Q: What chemical problem does this site on the SnoaL-like domain-containing protein pose?

A: It combines a partly nonpolar helix face with loops rich in acidic side chains, so a binder must cover greasy surface while accommodating charges that are costly to take out of water. All structures and binding effects here are computed, not measured.

Q: The target is MTPEQWVRNYAHAWETRNTYEIVSLFTPDASYYSYVFDEPHVGHNAIQLYWETAAGQQREIKVRMAKPIVSSDGEEGTNRAAVEWWTTMVDPEKGPVSVTGVMLVKFTVEGLCWELWEYWELQDGMREPPEGWGGID

The starting binder, our first baseline, is SEFREFLREFLRELEEEFGGDGPPLEVLAEVYFGLKEAFPDRREEIAAEFREYQEWRRFRRRFRR

Would changing the binder's L to F at position 25, E to D at 26, A to R at 29 and R to H at 57 raise or lower predicted binding?

A: Lower it sharply, with no reliable pose. In the baseline's second helix, L25 touches target E39 and H41, E26 grazes target V42, and A29 lies against target N45 and L49. R57, in the third helix, pairs with target E39. Crowding and a lost charge may both contribute.

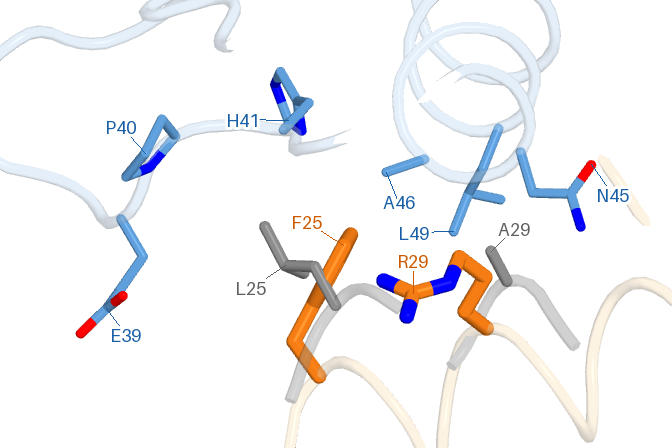
L to F at 25 and A to R at 29 near target E39, H41, N45 and L49, with old side chains gray, new ones orange and target residues blue. These views use one predicted model apiece and draw its polar contacts as dashes; the discussion ignores those that don't recur across predictions.

Q: Up, down or flat for P to F at 24, L to F at 28 and Y to K at 32?

A: Far down in the prediction, with no dependable placement. The binder's loop residue P24 only brushes target E39, but L28 and Y32 both cover target L49, and Y32 hydrogen-bonds to target E52. Reshaping that cover may be the cost.

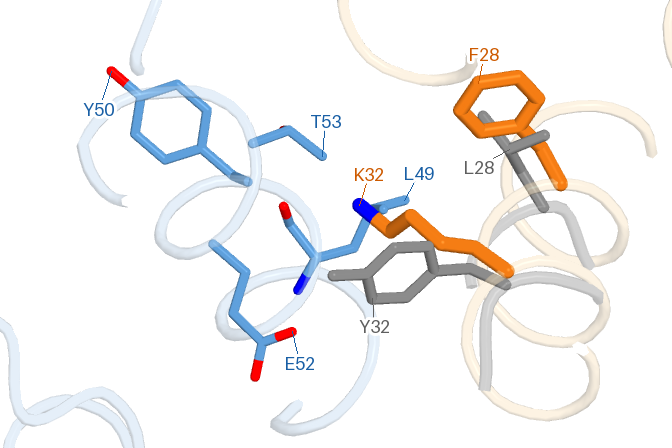
Y to K at 32 and L to F at 28, overlaid on the baseline's pose beside target L49 and E52.

Q: Is G to D at 20 expected to reduce binding?

A: No, predicted binding holds. Neither residue makes lasting target contact from this binder loop.

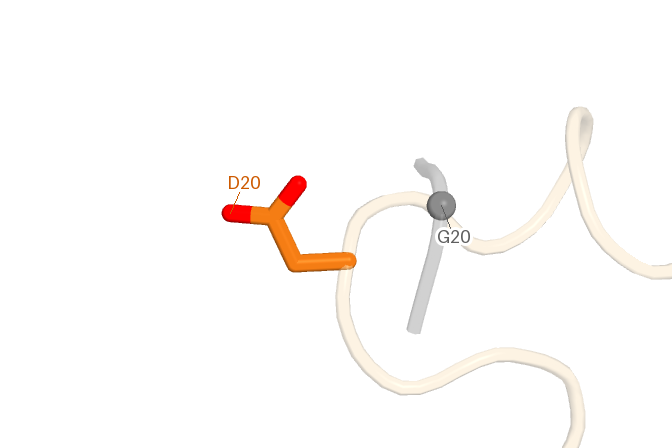
G to D at 20, with no target residue close enough to draw.

Q: Is R to F at 57 likely to strengthen predicted binding?

A: No, it probably weakens it. The binder's arginine forms a salt bridge with target E39, whereas the uncharged ring finds no stable partner.

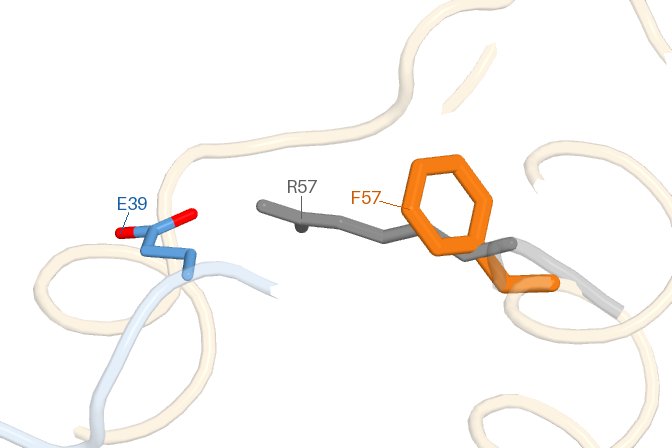
R to F at 57 beside target E39.

Q: Which way would A to V at 47 be expected to move binding?

A: Upward, most likely, making this mutant the baseline. In the binder's third helix, alanine scarcely reaches target E52 and T53. Valine's extra methyl groups rest on target T53 and Q57, apparently filling a gap, and binder R51 gains a hydrogen bond to the T53 backbone.

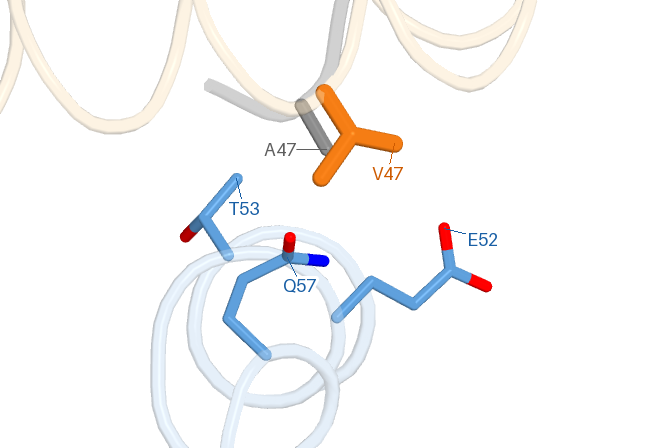
A to V at 47 near target E52, T53 and Q57.

Q: Up, down or flat for L to V at 25, A to I at 29, F to L at 50 and R to Y at 57?

A: Predicted to be far down, without a credible pose. Binder A29 fits against target N45, A46 and L49, and F50 also covers L49. Isoleucine may crowd that patch, but two residues contacting target E39 change too, so the cause is unresolved.

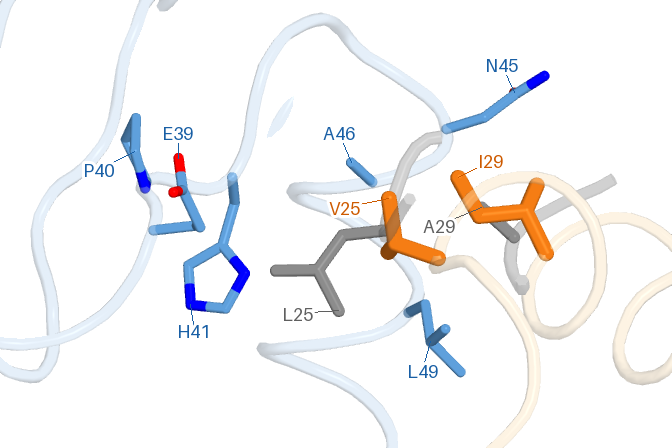
A to I at 29 and L to V at 25 near target E39, N45, A46 and L49.

Q: Do A to I at 29, K to Q at 36, F to E at 50 and R to H at 62 reduce modelled binding?

A: Yes, greatly, in the prediction, and the pose is uncertain. Binder K36 and R62 give up charges that pair with target E52 and D38, respectively. Glutamate at 50 would also put a charge against the target's nonpolar L49.

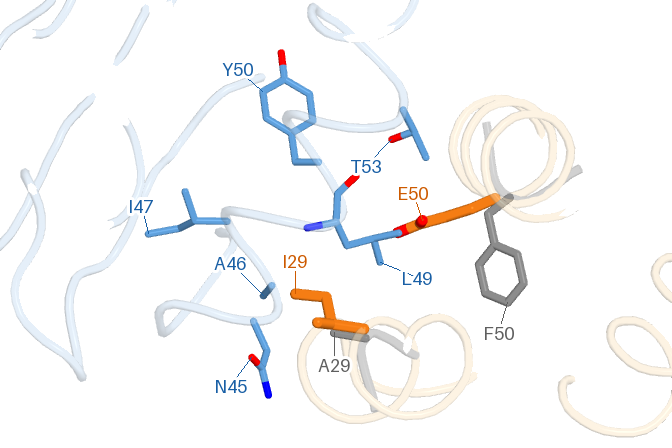
A to I at 29 and F to E at 50, overlaid on the baseline's pose near target A46, L49 and T53.

Q: Is F to P at 33 expected to strengthen binding?

A: No, it probably weakens it. The ring's contacts with target N45 and Q48 vanish, and binder L28 and A29 come off target L49. Proline lacks a backbone NH and may distort the second helix.

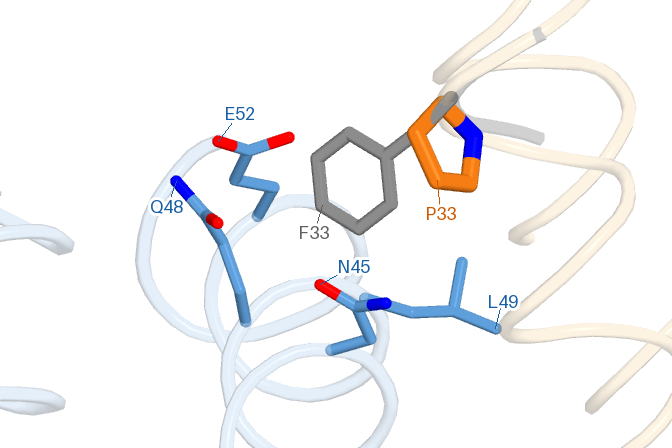
F to P at 33 near target N45, Q48 and L49.

Q: Would L to Y at 25, K to L at 36 and R to K at 43 raise or lower predicted binding?

A: Raise it, most likely, and all three carry forward. Binder Y25 keeps the backbone hydrogen bond to target E39, lies against target D38, E39 and H41, and adds a hydrogen bond to D38, with which binder R61 now pairs. Position 36 loses its salt bridge to target E52, but K43 in the third helix supplies one. Binder R51 loses its backbone bond to target T53, and binder Q54 leaves target L49. No single change can take the credit.

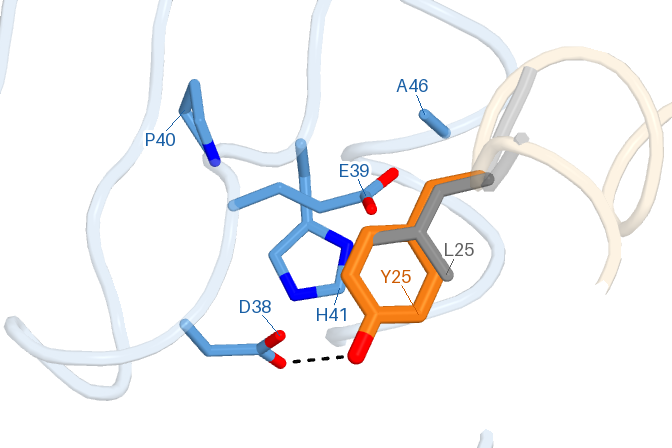
L to Y at 25 near target D38, E39 and H41.

Q: Up, down or flat for E to D at 30, E to A at 52, E to K at 55 and R to Q at 65?

A: Up, by prediction, giving a new baseline. None of the old residues holds the target. Now binder K55 pairs with target E93, D30 skims target N45, and A52 and Q65 stay clear. Binder R51 regains its bond to target T53 and touches target P92, while A29 meets target A46. A more positive third helix plausibly suits this acidic loop, though the changes are not separated.

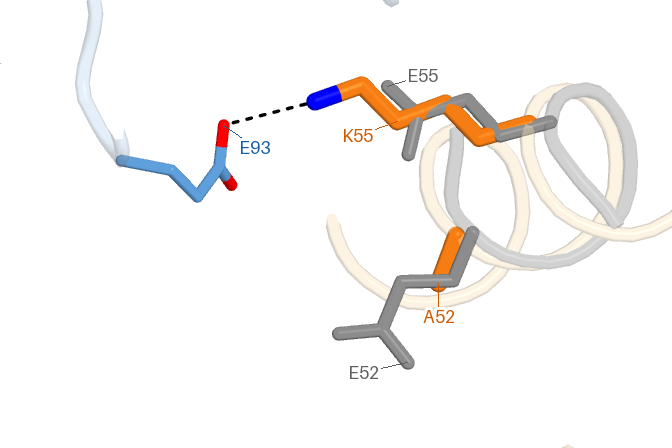
E to K at 55 and E to A at 52 on the binder, with target E93.

Q: Do P to Q at 24, L to F at 28, A to F at 29 and K to Y at 55 reduce computed binding?

A: Yes, a large drop is predicted, with no trustworthy pose. Two rings replace smaller side chains against target L49, perhaps overfilling the space, and the charge facing target E93 disappears.

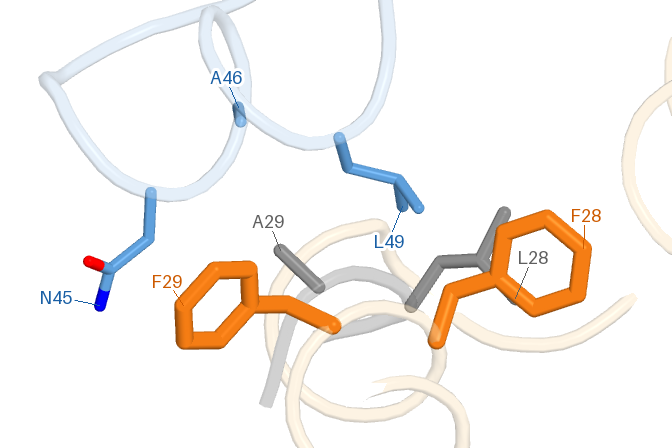
A to F at 29 and L to F at 28 near target N45, A46 and L49.

Q: Is E to A at 17 likely to strengthen predicted binding?

A: No, it is probably neutral and is not kept. This position in the binder's first helix stays off the target either way.

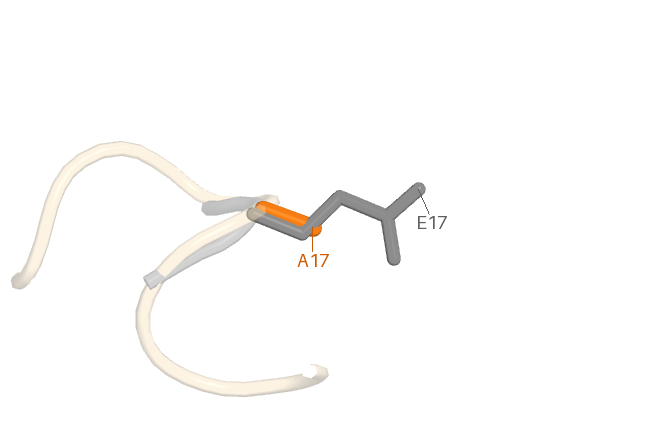
E to A at 17, with no target residue within drawing range.

Q: Would E to D at 15, E to S at 26 and F to A at 59 raise or lower modelled binding?

A: Probably neither, so the baseline stands. Binder positions 15 and 59 have no persistent contact, and serine at 26 gives up only a glancing touch on target V42 and A46.

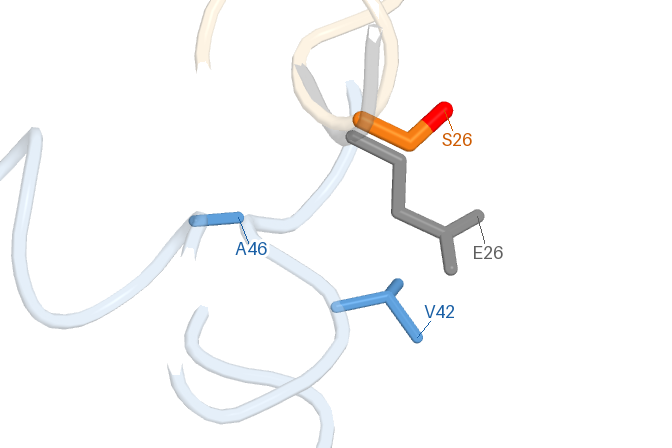
E to S at 26 near target V42 and A46.

Q: Up, down or flat for A to L at 29, R to Q at 51, R to V at 57 and R to H at 61?

A: Far down, as modelled. The three binder arginines take with them salt bridges to target D91 and E93 (from 51), E39 (from 57), and D38 and E39 (from 61). Binder L29 still touches target A46 and L49, but L28 leaves L49, and Y25 shifts from target E39 toward H41 and A46. A new pairing of binder E44 with target R59 evidently cannot compensate.

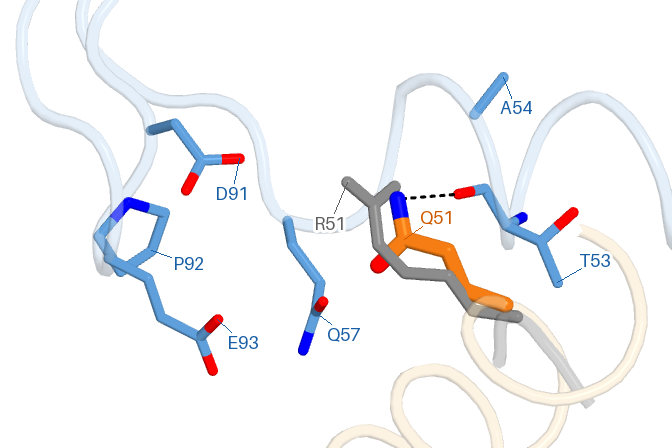
R to Q at 51 near target T53, D91, P92 and E93.

Q: Is F to Y at 18 predicted to reduce binding?

A: No, binding is expected to hold, and the baseline stays. Neither ring engages the target from the first helix.

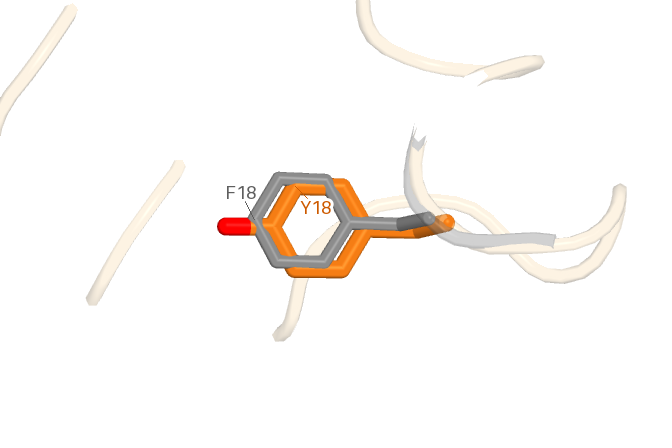
F to Y at 18, with no target residue near enough to show.

Q: Are D to Y at 30, F to N at 33 and R to Q at 51 expected to strengthen binding?

A: No, they probably weaken it. Binder Y30 finds no partner, and N33 barely reaches target N45, where the ring covered both N45 and Q48. Binder Q51 keeps the bond to target T53 but cannot form salt bridges with target D91 and E93. Binder K55 and R57 lose theirs too, although R58 gains a hydrogen bond to target Y35.

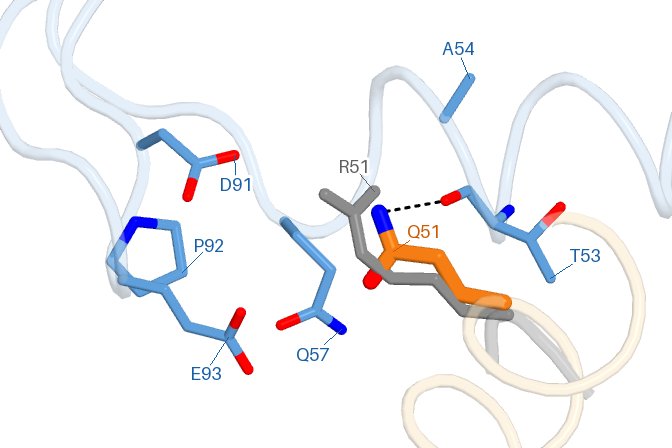
R to Q at 51 beside target T53, Q57, D91 and E93.

Q: Would Y to V at 25, F to V at 50 and Q to K at 54 raise or lower predicted binding?

A: Lower it, most likely. Binder V25 retains target E39 but not D38 or H41, V50 touches target T53 instead of L49, and K54 preserves a hydrogen bond to T53. Binder R58 gains a pairing with target D38, but R57 and R61 release target E39, and A29 leaves target L49. The valines may be too short.

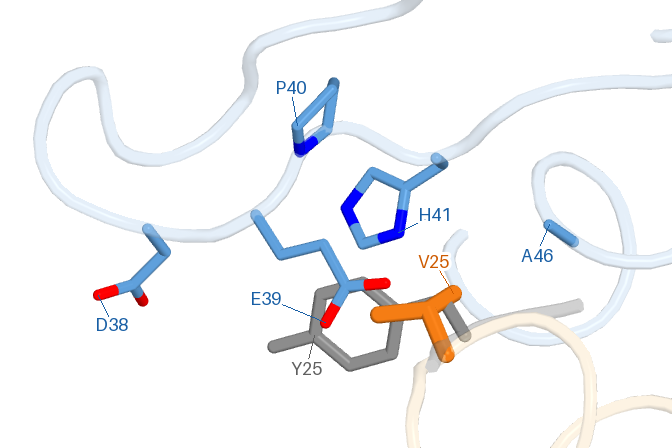
Y to V at 25 near target D38, E39 and H41.

Q: Which design comes out best?

A: The one with Y25, D30, L36, K43, V47, A52, K55 and Q65, predicted to bind far better than the start, with a confidently modelled interface: SEFREFLREFLRELEEEFGGDGPPYEVLADVYFGLLEAFPDRKEEIVAEFRAYQKWRRFRRRFRQ

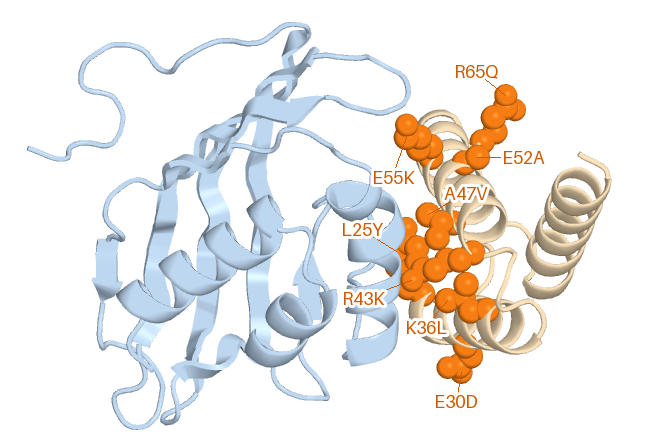
The final complex, target pale blue and binder pale orange, with side chains that differ from the start as orange spheres.

Q: What does this target want from a binder?

A: The predictions favor a close-fitting, largely nonpolar core: binder L28, A29, Y32 and F50 around target L49, F33 against target N45 and Q48, and V47 against target T53 and Q57. Around it they favor positive side chains, with binder R57 and R61 facing the target's D38 and E39 loop, R51 and K55 facing its D91 and E93 loop, and K43 facing its E52. Binder Y25 offers both a ring and a hydrogen bond to target D38.

They disfavor proline at binder position 33 and losing the arginine at 57. Enlarging 28 or 29, shrinking 50 and removing the charge at 51 also look risky, although these appear only alongside other changes.